Designing a minibinder against a DUF488 family protein

The target was a DUF488 family protein from Alcaligenaceae.

Target sequence: MPYTITLSRIYDAVHEPAGKAARVLTDRLWPRGLSKDELGDIQWLHEASPTSELRKSFHKDDISPEQFQRRYQEQLKHDPDSLLSLMKLARKGELQLLTATHDPQTSYLTVLKQTVIQALLEEDRIHDGNEPSSPVCYAHLMKDEKK

Starting binder sequence: MKKKLTEEEKERREEERRIRRAKFAVLRPRLREAYKAYKENPNEETLRAVMGVLDEMVRVDATADEDDDEELYTEEDLEIMYEVFMNYGKRQ

Predicted structure:
């Protein structure tokens, strides 16, 4: 696997030097108790978060974990700007996804990470089938799905 | 993990929530006014004014217990935060 994507709690991350990893908070809600200065170079990409409707449906047990995963992946693919942004960061180096939730490894970030990796690998397979690299490989796939 | 609260802890949490909501009711119009000024004339002074109100709101929210699930920010509050923090973070 050529991509390194880690999941961390933002409250742990703000106490550690960022190093070379791109650090991205994807929660919809601002993390309680942190100022903008404390986030430093952490990017806030709120567009990547599950919608409030989807999150509430899952917390109320109206949908299963499998239904949550499928709907969240559909959200990301339907409005792909956030997904494309994360893919670009993951190609440049290590990507650290952050959340305020207590356990990032059982949070929506697990689905987000898998979606980013799946999109990167699919883009790589298309490139392997074509000699020249194309900056629009993933955008082409998303255009086909929308049609 | 969320622990079950005693009746005394529930009452304390409810009173503190009321206080935080009252403080946000004062801060939110100030946020809207500062944000309007920033949008009309984006510069360091107007940005600092918006960030100052947001910092006050962050400090008020920080008085909540870590496991308190009260959502003090409205969607509009969050949209202002997204724009201000994200856009100026990108300048760096």

Every structure described here, and every gain, loss or tie, was computed rather than measured.

The first candidate carried M81R, in the binder's third helix, where methionine had rested against the target's W30 and W44. For this binder, the replacement was predicted to hinder binding severely. The candidate could not be placed reliably on the target, probably because a charged side chain suited this hydrophobic spot poorly. M81 stayed.

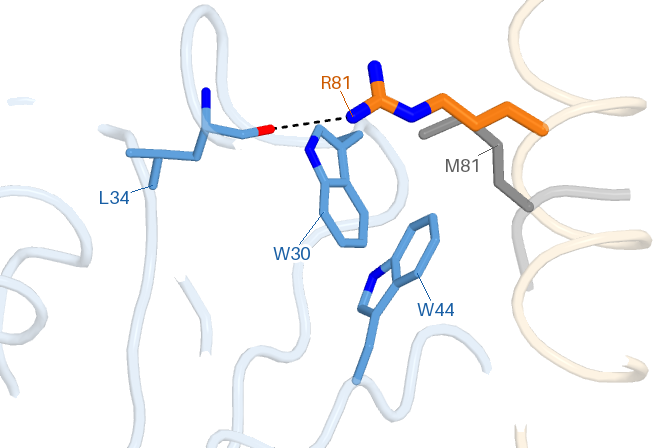
M81R near target W30, L34 and W44, with the old side chain in gray, the new one in orange and target residues in blue. Throughout, dashed lines are the polar contacts of just the one model drawn; the text follows the consensus of the predictions, so the two can differ.

The next candidate combined M51W and D65E. Binder M51 had leaned on target K36, while D65, in a loop, had grazed target R32. With both introduced, the predicted affinity held about steady. W51 still met K36, and E65 made a backbone hydrogen bond with R32. The added bulk and bond apparently offered no net benefit, and neither replacement was kept.

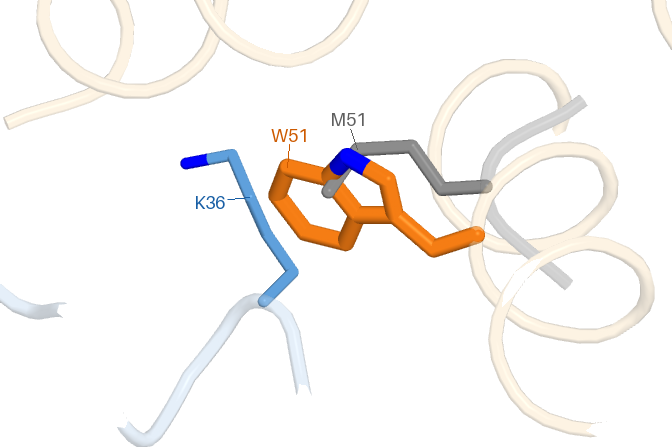
M51W beside target K36.

K3R and E71V came next. Binder K3 had no lasting contact with the target, whereas loop residue E71 formed a salt bridge with target R55. The resulting complex was predicted to be tighter, and this became the best design so far. V71 lay against target L29, R3 stayed out of the interface, and binder Y82 lost its hydrogen bond to the backbone of target R28. Covering a leucine may have been worth more than the salt bridge, although E71V was not tested alone.

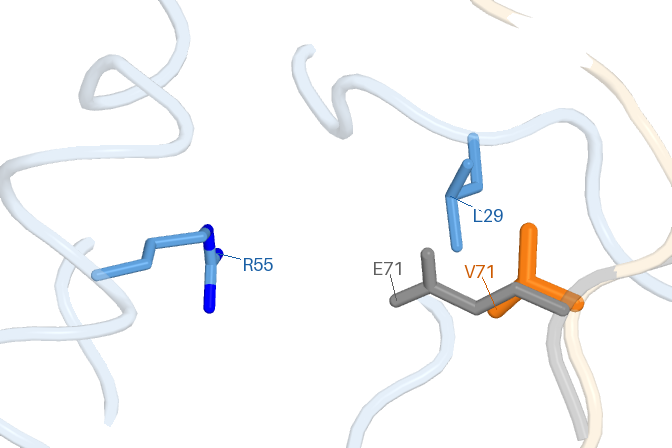
E71V with target L29 and R55.

V58W and A64W replaced a valine in the second helix that touched target W30 and a loop alanine that touched target R32. Basically, the pair pushed predicted binding sharply downward. No dependable bound arrangement emerged, and the pair was dropped. Crowding by one or both large rings was a plausible cause.

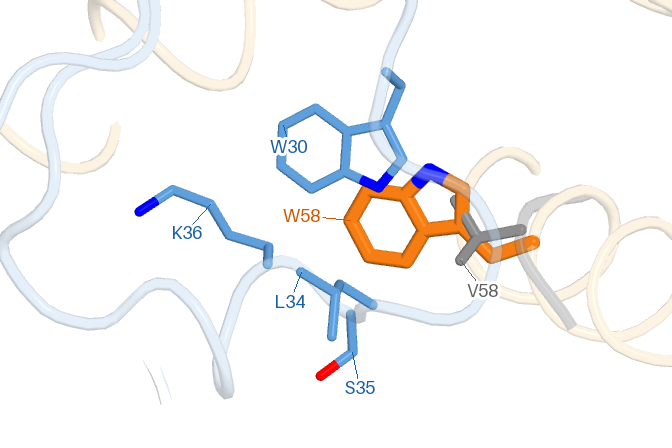
V58W laid onto the earlier design's pose, with target W30, L34, S35 and K36.

Another candidate paired A62K with D68Y. Binder A62 had brushed target R32 and G33, and D68 had made a backbone hydrogen bond with R32. Once the binder acquired both, the complex was expected to be less stable, so neither was kept. K62 pressed against G33, but Y68 only skimmed R32. Losing the hydrogen bond, and making the binder more positive near an arginine, may both have contributed.

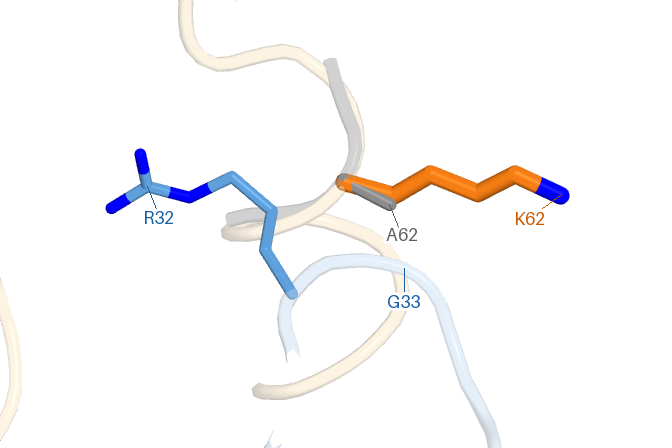
A62K beside target R32 and G33.

A64E and F85I altered the alanine against target R32 and a third-helix phenylalanine against target W30 and K36. For this binder, the pair was computed to be roughly binding-neutral and was not adopted. I85 reached target W30, K36 and W44, while E64 had no stable partner. Around target R32, binder D68 gained a salt bridge, E70 lost its backbone hydrogen bond, and R20 brought a like charge close. These gains and losses may have cancelled.

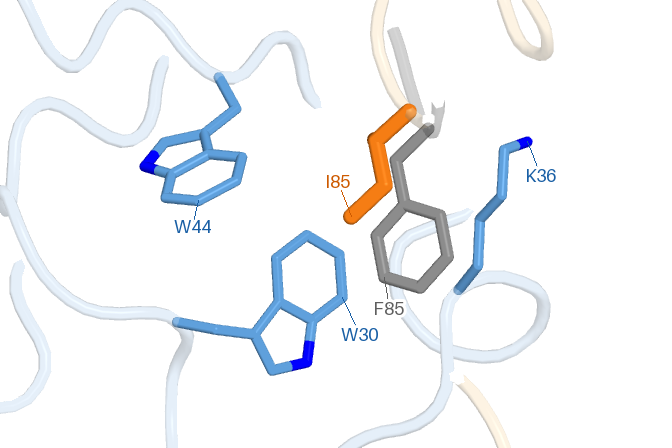
F85I among target W30, K36 and W44.

D61E and M86I followed. Binder D61, in the second helix, lay against target R32 and formed a salt bridge with it; M86 only grazed target W44. With these introduced, the modelled affinity fell, and both were discarded. The new residues made the same contacts as the old, so the contacts did not explain the loss.

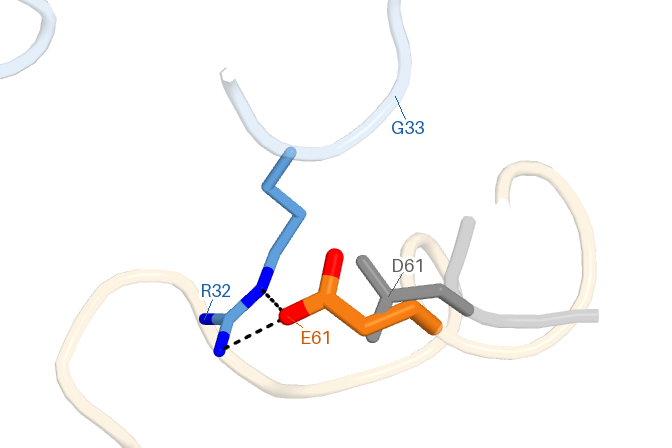
D61E with target R32 and G33.

V58I, on its own, changed the valine resting on target W30. The modelled complex was likely tighter than with the best design so far, and I58 joined R3 and V71 in the design carried forward. It still touched W30, and binder Y82 gained a hydrogen bond to the backbone of target W44. Isoleucine keeps valine's branching and adds a carbon, which probably filled the space beside the ring more fully.

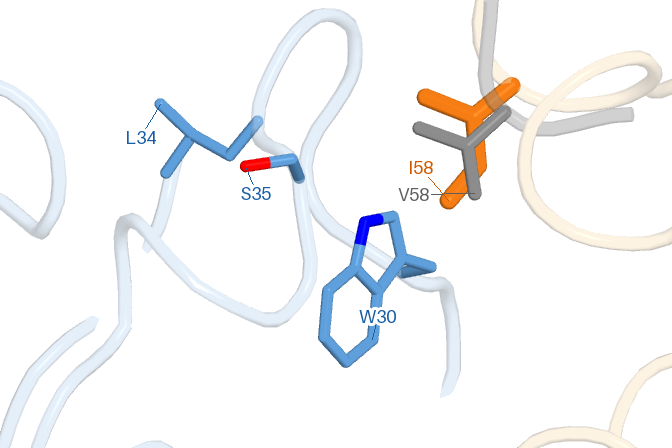
V58I near target W30, L34 and S35.

I58H and D61K then changed that isoleucine on target W30 and the aspartate that held target R32 through packing, a salt bridge and a backbone hydrogen bond. In short, they drove predicted binding far downward and were rejected. No trustworthy placement was found. Lysine could have repelled R32, and histidine may have been too polar beside W30, but their effects could not be separated.

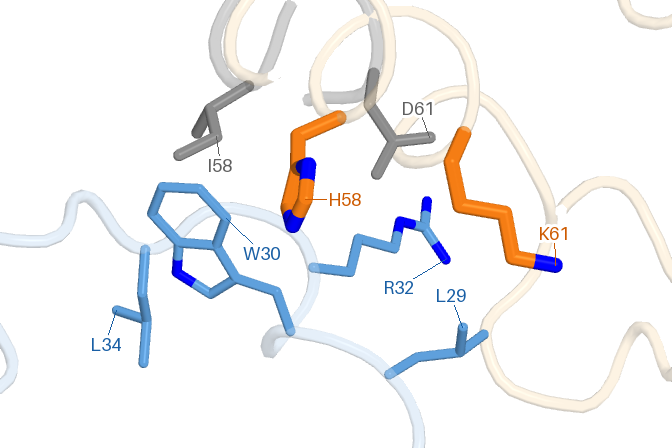
I58H and D61K with target L29, W30, R32 and L34.

M81F revisited the methionine lying on target W30 and W44. With the binder bearing it, the complex was expected to be less stable, so M81 remained. F81 touched the same tryptophans, but binder D61 no longer nestled against target R32. Together with M81R, this suggested that the site preferred a side chain both nonpolar and flexible.

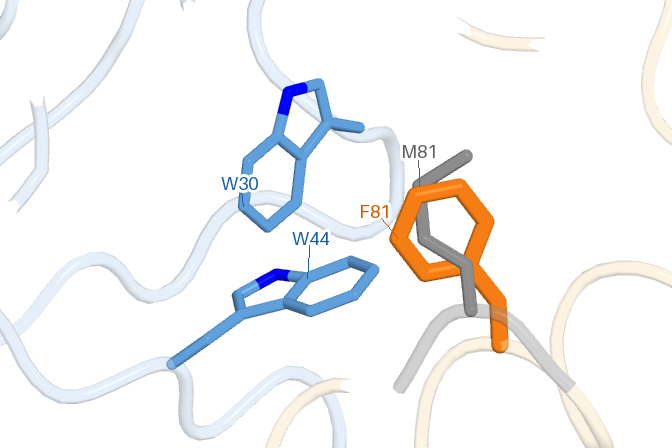
M81F beside target W30 and W44.

F85L and M86E changed neighbors in the third helix: F85 sat against target W30 and K36, and M86 at the edge of target W44. For this binder, the pair was predicted to hinder binding and was set aside. L85 met W30 and W44 but not K36, and E86 made no lasting contact. Binder A62 settled against target G33, and Y82 moved its hydrogen bond from the backbone of target W44 to that of R28. Losing K36, which I85 had retained, may have mattered, though E86 could also have been responsible.

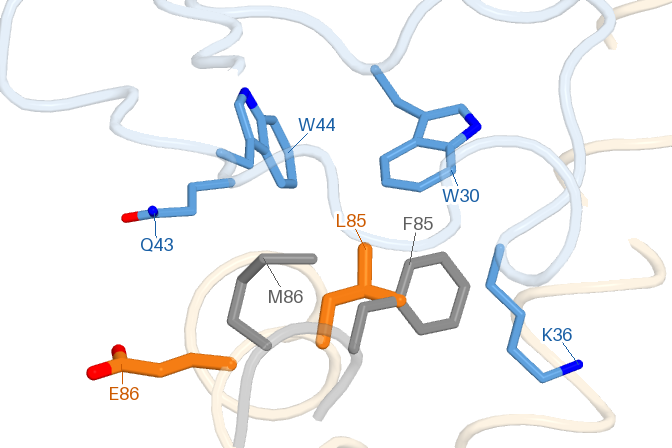
F85L and M86E with target W30, K36, Q43 and W44.

R18K replaced a first-helix arginine that had no regular partner on the target. With it introduced, the computed affinity stayed about level, and R18 was retained. K18 likewise made no lasting contact, so exchanging positive residues here probably meant little to the interface.

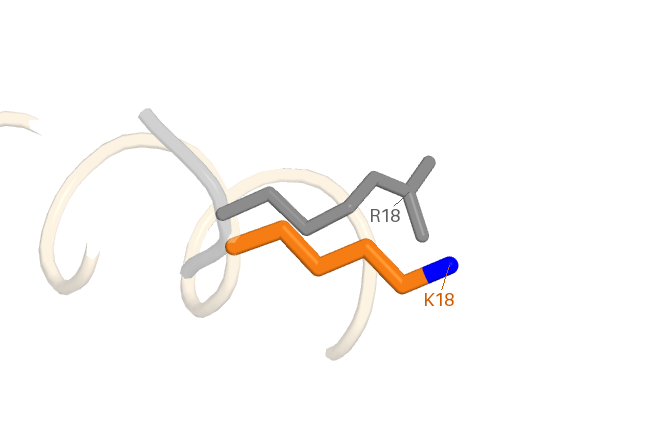
R18K, with no target residue near enough to draw.

E75D and M86G shortened a third-helix glutamate paired with target R28 and the methionine brushing target W44. The modelled complex was likely about as tight as with the best design so far, which stayed unchanged. D75 lost the salt bridge, G86 remained marginal, the binder shifted, and its Y82 bonded to the backbone of target R28 instead of W44. The rearrangement may have offset the lost bridge.

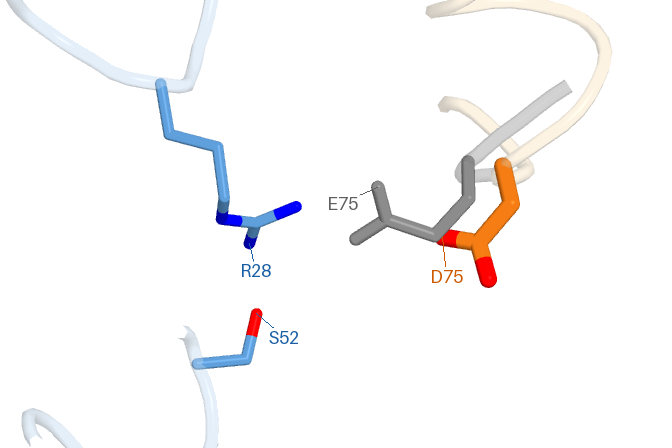
E75D near target R28 and S52.

E70D and E79D also shortened acidic side chains. Binder E70 had a backbone hydrogen bond with target R32, and E79 a salt bridge with target R28. Basically, the pair moved predicted binding almost nowhere and was not kept. Both interactions survived, while target R28 gained a backbone hydrogen bond with binder E75 and contact with L78. Aspartate seemed an adequate substitute, and the added contacts brought no evident advantage.

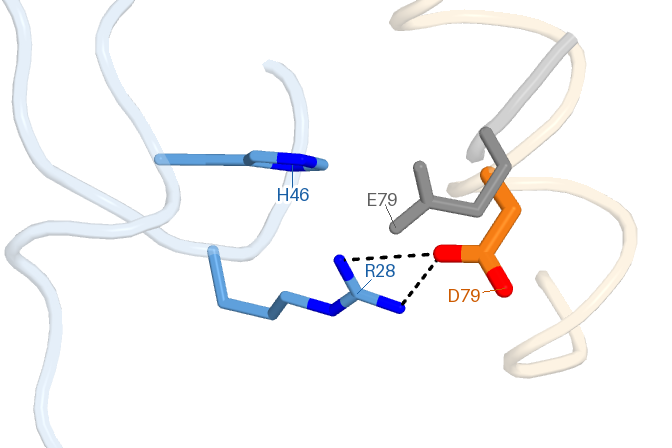
E79D with target R28 and H46.

A62G and G89D changed the alanine skimming target R32 and G33 and a third-helix glycine with no persistent target contact. Once the binder acquired them, the complex was expected to be more stable, and this became the best design so far. G62 still only skimmed its neighbors, whereas D89 formed a salt bridge with target K36. That bridge was the likeliest explanation, but neither replacement was tried alone.

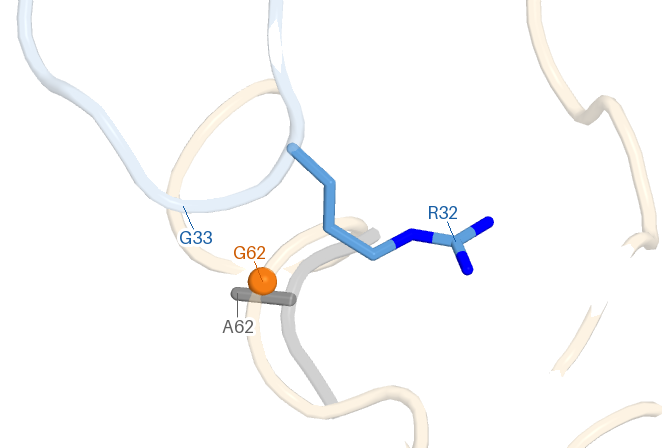
A62G beside target R32 and G33.

E15K and R59K altered residues in the binder's first and second helices, neither in sustained contact with the target. For this binder, they were predicted to be about binding-neutral and were left out. Binder D65 gained a backbone hydrogen bond with target R32, but neither lysine engaged the target, which probably explained the tie.

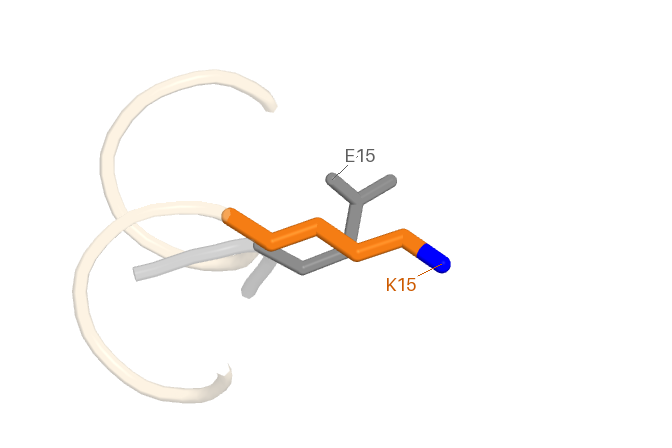
E15K, with no target residue close enough to show.

The best design overall carried K3R, V58I, A62G, E71V and G89D. It was predicted to bind far better than the starting binder, and its interface was modelled with confidence.

Final binder sequence: MKRKLTEEEKERREEERRIRRAKFAVLRPRLREAYKAYKENPNEETLRAVMGVLDEMIRVDGTADEDDDEVLYTEEDLEIMYEVFMNYDKRQ

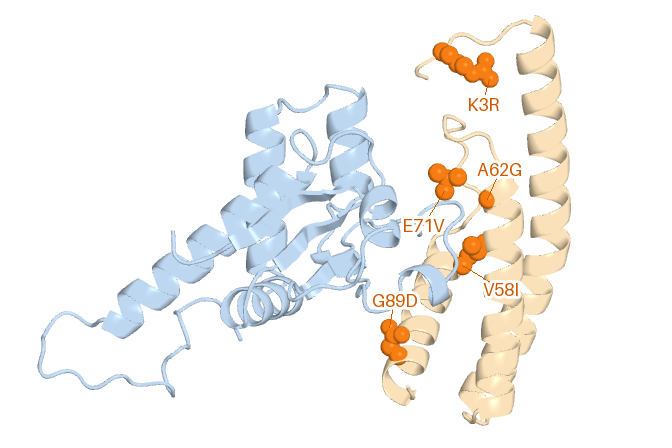
The whole final complex, with the target in pale blue, the binder in pale orange and side chains that differ from the start as orange spheres.

The predictions favored a closely fitted hydrophobic center: binder I58 on target W30, with flexible M81 and aromatic F85 on target W30 and W44. Isoleucine at 58 was the only gain traced to a single replacement, and isoleucine also appeared tolerable at 85. Nearby, nonpolar V71 and L78 of the binder covered target L29, M51 rested on target K36, and Y82 lay along target W44 to E47, hydrogen bonding to the W44 backbone.

Around that center, the predictions favored acidic binder residues facing the target's basic ones: D61 with R32, E66 with R9, D89 with K36, and E75 with R28, although that last bridge seemed dispensable. The binder's loop also held target R32, through small A64 and the backbone hydrogen bonds of D68 and E70. The predictions disfavored arginine or phenylalanine at binder position 81. On the less certain evidence of paired replacements, they also argued against tryptophan at 58 and 64, histidine at 58, tyrosine at 68, positive charge at 61 or 62 near target R32, and the combinations D61E with M86I and F85L with M86E.